# Side-chain changes in a nanobody designed against UPF0284 protein YN1551_0030

The site on UPF0284 protein YN1551_0030 from Saccharolobus islandicus posed a problem of mixed chemistry. It consisted largely of loops, where prolines and small nonpolar residues lay among hydroxyl groups and charges of both signs. A binder had to cover the nonpolar patches without leaving buried polar groups unpaired.

Target sequence: MIKEYYGAETFILNKDFAYILVIGTTDVSLIPGLTIAGATPELTHFTPAADAEYVLLGKCKSINTIPVSPTGIPTPALLTRASLSFINPLKIVVNAGSRILPKIPYIDLQGEPGKDIRKQALSMEKVNNIMENSIKLGEELSNEYELIMIGESIPAGTTTAMATLLALGYDAMDKVSSASPDNPKELKRKVVEEALRNLPTDSLQRLAKVSDPVLLGVAGTSLGFKGKILLAGGTQMTAAAAIINEFDKNKLKDITIGTTKWIVEDKFADMLSLAKQVGVKVLASMLDLSISAYEGIRAYEKGYVKEGVGAGGSAIMALVRGVSNNTLVRKIDELYSELVGSNNLHI

Starting nanobody (VHH): QVQLVETGGGLVQPGGSLRLSCTASGFTFSDYAMNWVRQAPGKGLEWLSGISYSGGSTSYADSVKGRFTISRDNAKNTLYLQMNSLQPDDTAVYFCARESGYWSDTPFDYWGQGTQVTVSS

Co-folded model of the target and the binder:
């Protein structure tokens, strides 16, 4: 049920851990796509807050329902909550720079929402705030934990991840994933090519130009933490690992990416090439959703969404503890049935 | 390469009916959830209805529920919208749109050119 790449091992995952969810927004998510009444840009801005609220509370406060497509494909936060319900770790929400703040307790990194990477994503002041405060968080967590799992929620984060990897010198063009099954690449490529014009020579200044607050928050927390780290996410976590490697070349020995099969098997991206270039180990959840009673859940098997909010990593953590695929899917279906029972599949 | 082409618009009297079609090419149509969206003169975009990739699940905006029916024929790569009991405020350009998934870079990644529906006496 768990596939290992590049020497990744599962035995380190049986320890008590804290789950750290880093949230933020980027104006890259506003670059041309049509907005519509009922499924508007405000809903996109609310996704990180709603995901964080759902993981912690089992309901959203920032919107009337959970983030869900017009046809009932839910946020991966539903998968994460289902998996974590069998473990019940300490859950910490970290605001790296979100336009909409969650209506729950969170740690604030004193960052800002990312601006359009074609201009300048973050000020150097805010980059320094994110890095300093997230490193301190990682150091503080080291006092109580030997293992942490770090997830992310940031709309358009694969575009900023591609830009970040390219800005740090990796062969990343067209290798990041998409929530769409066929990964339409033309817009991403155009945005990223423009963002990469006139890069400064300093690595931190490059990150200020083209990254996002969540990548920096994930990287800084990892740099400060003294134990083992599961980076729970998809191709965005290869960008986080690249940032970590830029500032501490010995850190990646303690880091593993925990992701989903839909990420590693995606023929329209190349997670494993990115991980190999960066030098980071990978675990993939082989969770099979085809047995779900709900078409909205089974859509993940078609390549919709694929990963987010720590879905792959949380499934790995449950599987390592002996939770079966059938048990996980039954719990996922229970949580989804609560959504259907409310008749709120409209946008 | 991806193309969505709407047809079936036109002029209709209040209370009348129209059936819109959207023909898809350049992708595996049966792998994608599809939606109808309209834009009235001087107004923003309004989502109307969605249908899952298999056709097994449908959803409707309150403004059209009971009057409009979404359907699809995956063998013909075609999406449909049956519109009944049309009223003057249904006058708009109607677009079919391919769903990109939950909160990716855009909620709909490809759109048709639209077809005009005009409801007037």
């Amino acid at each position: 049920m768990i596939k290992e790449y590049y020497g990744a091992e599962t035995f380190i995952l049986n320890k008590d851990f804290a789950y750290i969810l880093v949230i933020g927004t980027t104006d890259v998510s506003l670059i041309p796509g049509l907005t519509i009444a009922g499924a508007t840009p405000e809903l996109t801005h609310f996704t990180p807050a709603a995901d964080a609220e759902y993981v912690l509370l089992g309901k959203c406060k920032s919107i009337n329902t959970i983030p869900v497509s017009p046809t009932g494909i839910p946020t991966p936060a539903l998968l994460t909550r289902a998996s974590l319900s069998f473990i019940n770790p300490l859950k910490i929400v970290v605001n790296a720079g979100s336009r909409i703040l969650p209506k729950i307790p969170y740690i604030d990194l004193q960052g800002e929402p990312g601006k359009d990477i074609r201009k300048q994503a973050l000020s150097m002041e805010k980059v320094n705030n994110i890095m300093e405060n997230s490193i301190k968080l990682g150091e503080e967590l080291s006092n109580e934990y030997e293992l942490i799992m770090i997830g992310e929620s940031i709309p358009a984060g694969t575009t900023t991840a591609m830009a970040t990897l390219l800005a740090l010198g990796y062969d990343a063009m067209d290798k990041v994933s998409s929530a769409s099954p066929d990964n339409p690449k033309e817009l991403k490529r155009k945005v990223v090519e423009e963002a990469l014009r006139n890069l400064p020579t300093d690595s931190l200044q490059r990150l200020a130009k083209v990254s996002d607050p969540v990548l920096l928050g994930v990287a800084g927390t990892s740099l400060g933490f003294k134990g083992k780290i599961l980076l729970a996410g998809g191709t965005q976590m290869t960008a986080a690992a690249a940032i970590i490697n830029e500032f501490d070349k010995n850190k990646l020995k303690d880091i593993t990416i925990g992701t989903t099969k839909w990420i590693v098997e995606d023929k329209f991206a190349d997670m494993l090439s990115l991980a190999k270039q960066v030098g980071v180990k990978v675990l993939a959840s082989m969770l099979d959703l085809s047995i779900s009673a709900y078409e909205g859940i089974r859509a993940y098997e078609k390549g919709y969404v694929k990963e987010g909010v720590g879905a792959g990593g949380s499934a790995i953590m449950a599987l390592v503890r002996g939770v079966s695929n059938n048990t996980l899917v039954r719990k996922i279906d229970e949580l989804y049935s609560e959504l259907v029972g409310s008749n709120n599949l409209h946008i | 390469q991806v193309q969505l082409v709407e047809t079936g618009g036109g002029l209709v009297q209040p209370g009348g009916s129209l059936r819109l079609s959207c023909t898809a090419s350049g992708f595996t149509f049966s792998d994608y959830a599809m939606n109808w969206v309209r834009q009235a003169p001087g107004k923003g975009l309004e989502w109307l209805s969605g249908i899952s990739y298999s056709g097994g699940s449908t959803s409707y905006a309150d403004s059209v529920k009971g009057r409009f029916t979404i359907s699809r024929d995956n063998a013909k790569n075609t999406l449909y919208l049956q519109m009944n009991s049309l009223q003057p405020d249904d006058t708009a350009v109607y677009f079919c749109a391919r769903e990109s998934g939950y909160w990716s870079d855009t909620p709909f990644d490809y759109w048709g050119q639209g077809t005009q529906v005009t409801v007037s006496s």

Each effect reported here was judged from a predicted interface, so structures and outcomes alike were computed, not measured. Numbering ran sequentially along each chain rather than by an antibody scheme, and residues belong to the binder unless marked as the target's.

1. G56->R in CDR2 was predicted to be neutral relative to the starting design. The glycine had grazed target E295, whereas the arginine lay near the like charge of target R298. Framework L45 and W47 gained backbone hydrogen bonds to target T35 and A37, perhaps offsetting that repulsion. The starting design remained the current lead.

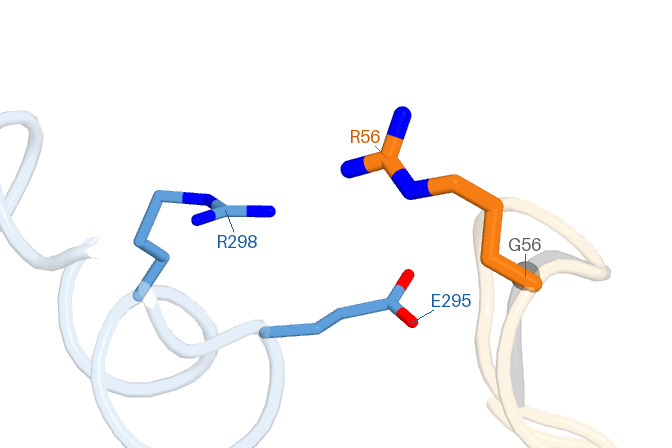
G56->R beside target E295 and R298, with the old side chain gray, the new one orange and target residues blue. Here and below, any dashes link polar atoms that lie close in one sampled model; the text follows the consensus of the predictions, so the two can differ.

2. Y102->F, T106->A and P107->Y in CDR3 were computed to be probably unfavorable and were not kept. F102 still lay against target P67 and V68 but exchanged target T47 and T75 for S69. A106 lost the threonine's faint contacts, while Y107 reached target P70. No single change could be blamed.

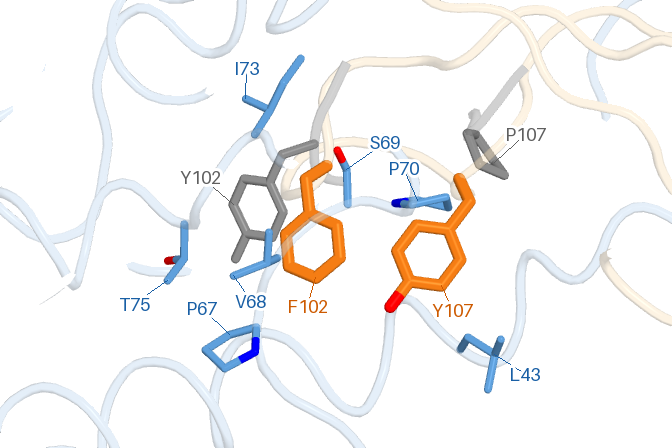
Y102->F and P107->Y with target P67, V68, S69, P70 and T75.

3. With T106->K and P107->Y, predicted affinity fell. The lysine rested on target T40, where the threonine had only brushed target P32 and G33, and Y107, like the proline, found no steady partner. W103 and S104 gained contacts, so the contacts did not explain the decline. The current lead stood.

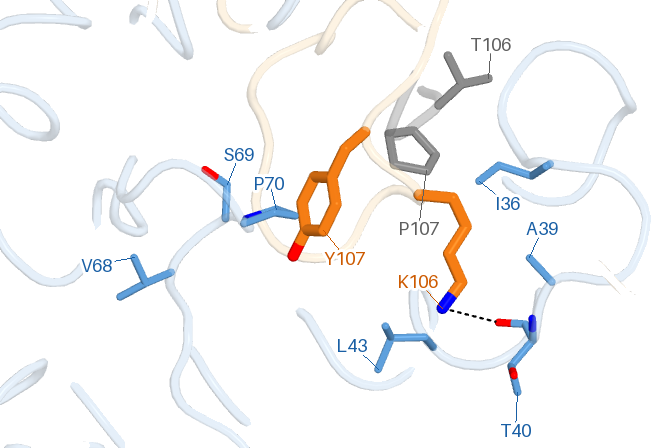
T106->K and P107->Y near target I36, T40 and P70, with the old binder laid onto the new pose.

4. S104->R and P107->Y were disfavored by the calculation and dropped. Position 104 moved from skimming target A156 and A179 to skimming target T47, and Y107 met target T35. The binder shifted, breaking the hydrogen bond from D109 to target S180, while S100 traded its backbone pairing with that residue for another hydrogen bond. This rearrangement may have cost more than the new packing returned.

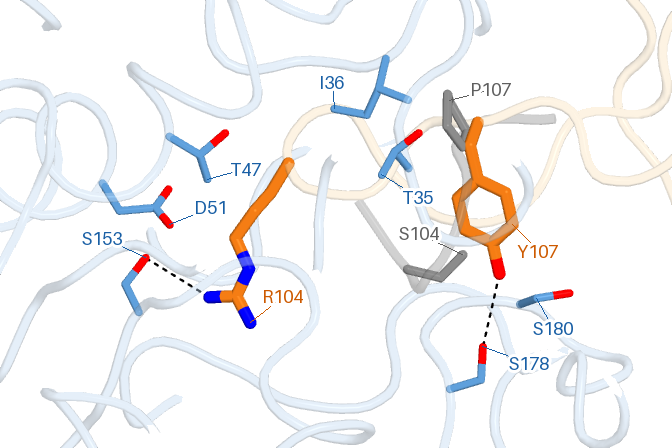
S104->R and P107->Y near target T35, T47 and S180, with the old binder superimposed on the new pose.

5. S59->Y in CDR2, with D105->T and T106->G in CDR3, was predicted to stabilize the complex. S59 had hydrogen-bonded to the backbone of target P70; the tyrosine bonded to the backbone of target T71 and also packed against that residue. Position 105 gave up its contacts with target A156 and T159, and G106 made little contact, but P107 settled onto target A39 and P70. Glycine's flexibility may have allowed this, although the changes were not tested separately. This candidate became the current lead.

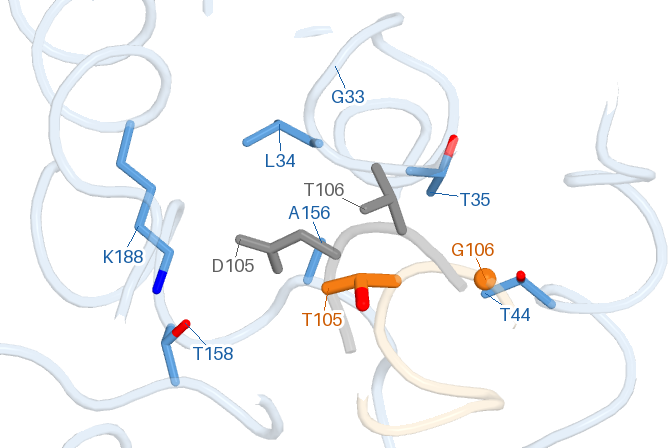
D105->T and T106->G with target L34, T35 and A156.

6. The CDR3 changes R98->K, T105->N and F108->Y were predicted to destabilize the complex severely and were discarded. R98 had formed a salt bridge with target D182, F108 had covered target I36 and P70, and T105 had contributed little contact. The candidate could not be placed reliably, so its contacts were unknown. A shorter cation or a hydroxyl on a nonpolar patch could each have been costly.

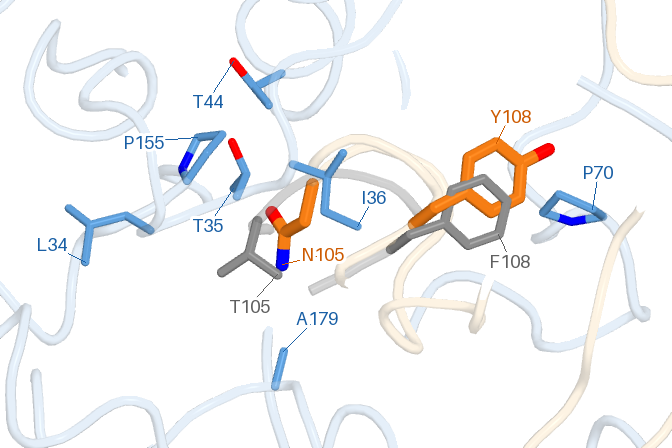
T105->N and F108->Y with target L34, T35, I36 and P70.

7. S52->T alone in CDR2 was computed to be unfavorable and was not adopted. Both residues hydrogen-bonded to and packed against target E295. Nearby, Y53 lost target A299 and S57 lost its backbone bond to target E295, although L45 and Y59 gained packing. The extra methyl group may have disturbed the loop's fit.

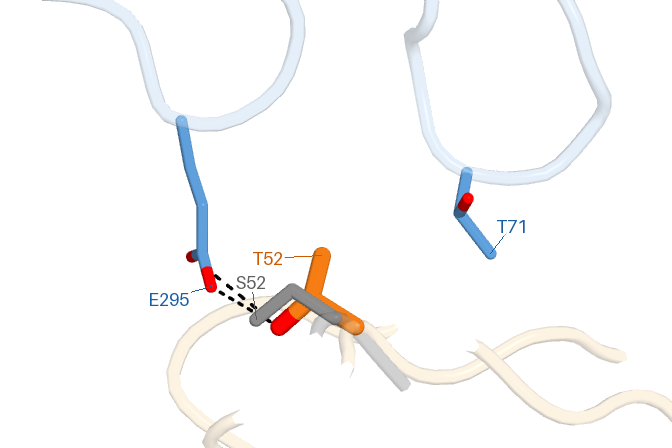
S52->T with target T71 and E295.

8. Predicted affinity fell with Y59->S, T105->E and P107->Y. Restoring serine removed that position's packing on target T71. E105 engaged target P155 and the backbone of target A156, while Y107 kept target I36 but left target A39 and P70 for T40 and L43. A weaker hold on the target's P70–T71 loop plausibly outweighed these gains, and the current lead was retained.

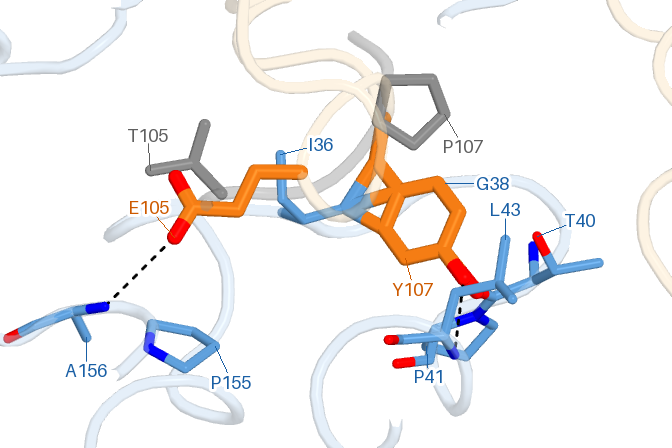
P107->Y and T105->E with target I36, T40, L43, P155 and A156.

9. S100->G, G101->Y, W103->R, S104->D and P107->L, all in CDR3, were together predicted to be slightly beneficial. In a shifted pose, G100 stayed marginal, but Y101 packed on target A179 and V305, where glycine had offered almost nothing. R103 gave up the tryptophan's packing on target P67, V68 and I347, forming a salt bridge with target E152 and a backbone hydrogen bond with target A156. D104 replaced a scarcely engaged serine, pairing with target K188 and hydrogen-bonding to target T158 and S178, a setting suited to a carboxylate. L107 still covered target I36 and P70. Lost aromatic packing and the cost of desolvating charges may have limited the gain. All these changes were carried forward.

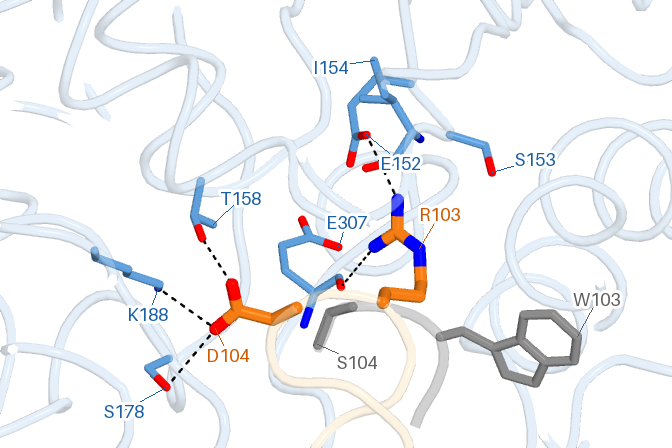
W103->R and S104->D near target E152, T158, S178 and K188, with the old binder laid onto the new pose.

10. F108->I was strongly disfavored by the calculation and was rejected. The phenyl ring had lain on target I36 and P70, and without it no dependable binding mode emerged. Because isoleucine is also nonpolar, this isolated change suggested that the ring's reach or flat shape mattered; aromatic faces commonly pack well on proline.

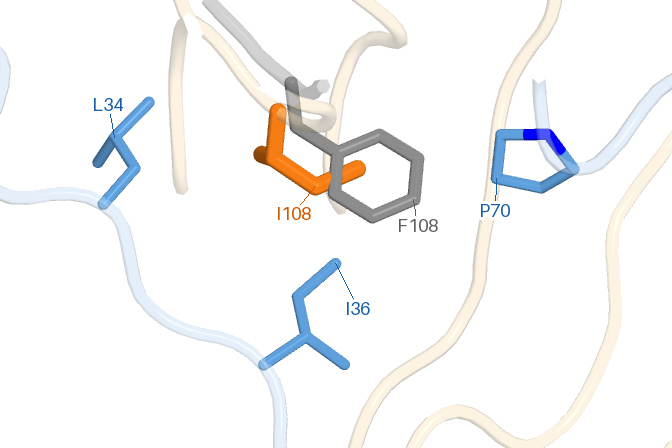
F108->I with target L34, I36 and P70.

11. With S30->D in CDR1, S52->T in CDR2 and Y102->W in CDR3, predicted affinity rose. Y102 had packed only on target P67, whereas W102 spread across target L43, P67, V68 and S69 and hydrogen-bonded to target T47. D30, like the serine, merely grazed target K302, and T52 kept hold of target E295. S57 lost its bonds to that glutamate, and R103 lost its bridge to target E152. The broad indole was the likeliest contributor, since S52->T alone had been unfavorable in an earlier background, but it was not tested in isolation. This candidate became the current lead.

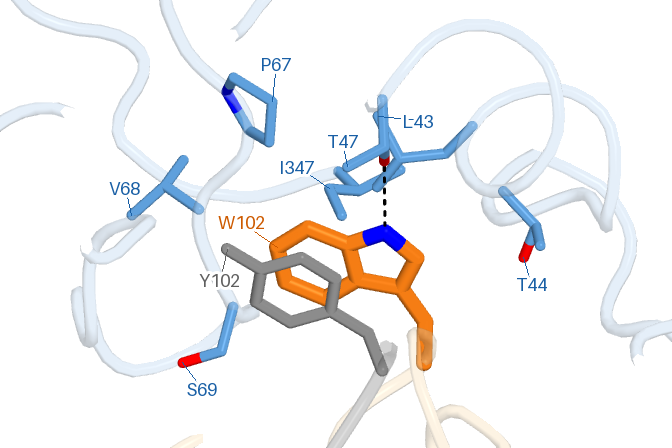
Y102->W with target L43, T47, P67, V68 and S69.

12. Y53->K and S57->Y in CDR2, with L107->Q in CDR3, were predicted to be highly deleterious and were not kept. Y53 had lain across target E295, R298, A299 and K302, L107 had covered target A39 and P70, and S57 had been peripheral. The new pose was too uncertain to interpret. Lysine near positive charges and a polar amide on a nonpolar patch were both plausible liabilities.

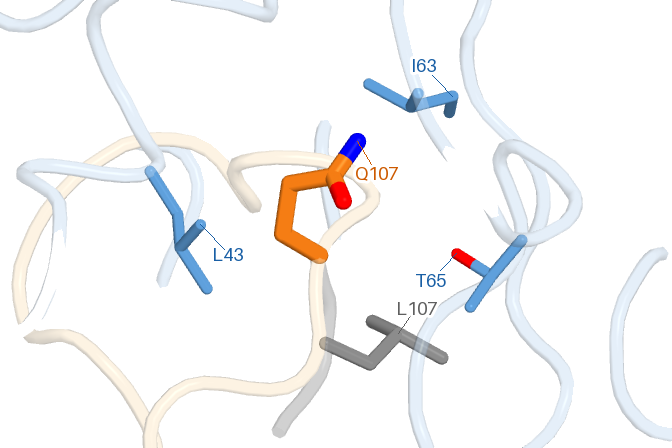
L107->Q with target L43, I63 and T65, with the old binder superimposed on the new pose.

13. F27->Y in CDR1, A61->V in the framework and G100->T in CDR3 were predicted to destabilize the complex. These positions had made little or no contact; now Y27 brushed target D182, V61 met target I347 and T100 rested on target S180. However, W102 lost target L43 and P67, and D104 lost its bond to target T158. Added bulk may have displaced more valuable CDR3 contacts. The current lead was unchanged.

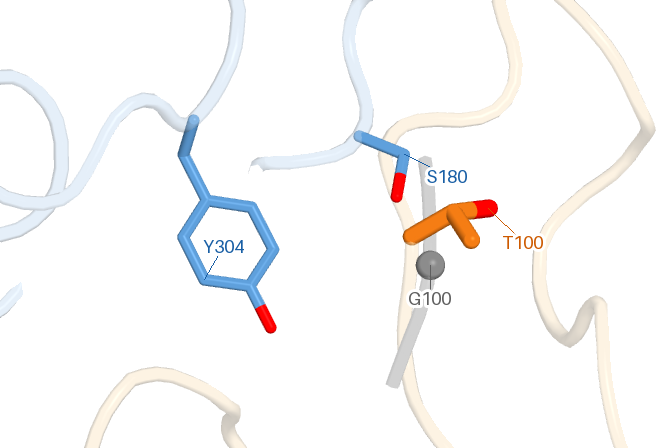
G100->T with target S180 and Y304.

14. E99->Q in CDR3 was computed to be strongly unfavorable and was discarded. Glutamine preserved the glutamate's hydrogen bonds to target S69, T71 and Y304. D104 lost a bond to the backbone of target A179 and L107 left target A39, but framework contacts grew, so contacts did not explain the size of the effect. The charge may have mattered, since a carboxylate accepts hydrogen bonds more strongly than an amide.

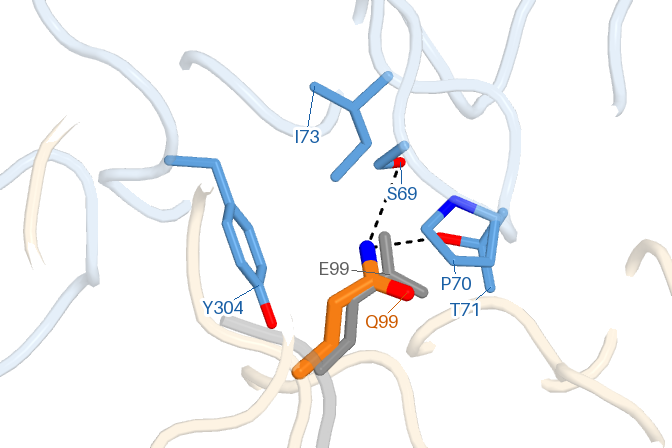
E99->Q with target S69, P70, T71 and Y304.

Candidate 11 was the best overall and was predicted to be far more favorable than the start, with moderate confidence in its modelled interface. It combined the changes of candidates 5, 9 and 11.

Final sequence: QVQLVETGGGLVQPGGSLRLSCTASGFTFDDYAMNWVRQAPGKGLEWLSGITYSGGSTYYADSVKGRFTISRDNAKNTLYLQMNSLQPDDTAVYFCAREGYWRDTGLFDYWGQGTQVTVSS

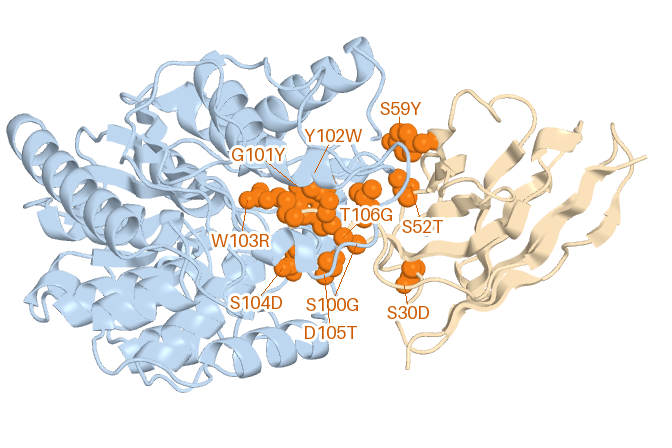
The whole final complex, with the target pale blue, the binder pale orange and side chains that differ from the start as orange spheres.

The predictions favored a binder that enclosed the target's P67–T71 loop, with glutamate at 99 for the hydroxyls of target S69 and T71, and phenylalanine at 108 against target P70. Those preferences rested on single changes. Grouped changes supported broad aromatics at 59, 101 and 102, nonpolar leucine or proline at 107, aspartate at 104 facing target K188, and arginine at 103, which finally paired with target D51. The modelled interface also retained salt bridges from D31 to target K302 and from R98 to target D182, the packing of Y53, and CDR2 hydrogen bonds to target E295.

The predictions argued against neutralizing E99 or replacing the ring at 108 with a branched aliphatic side chain. Less directly, they disfavored tyrosine at 107, lysine at 53, and added bulk that gained peripheral contacts while loosening W102 and D104.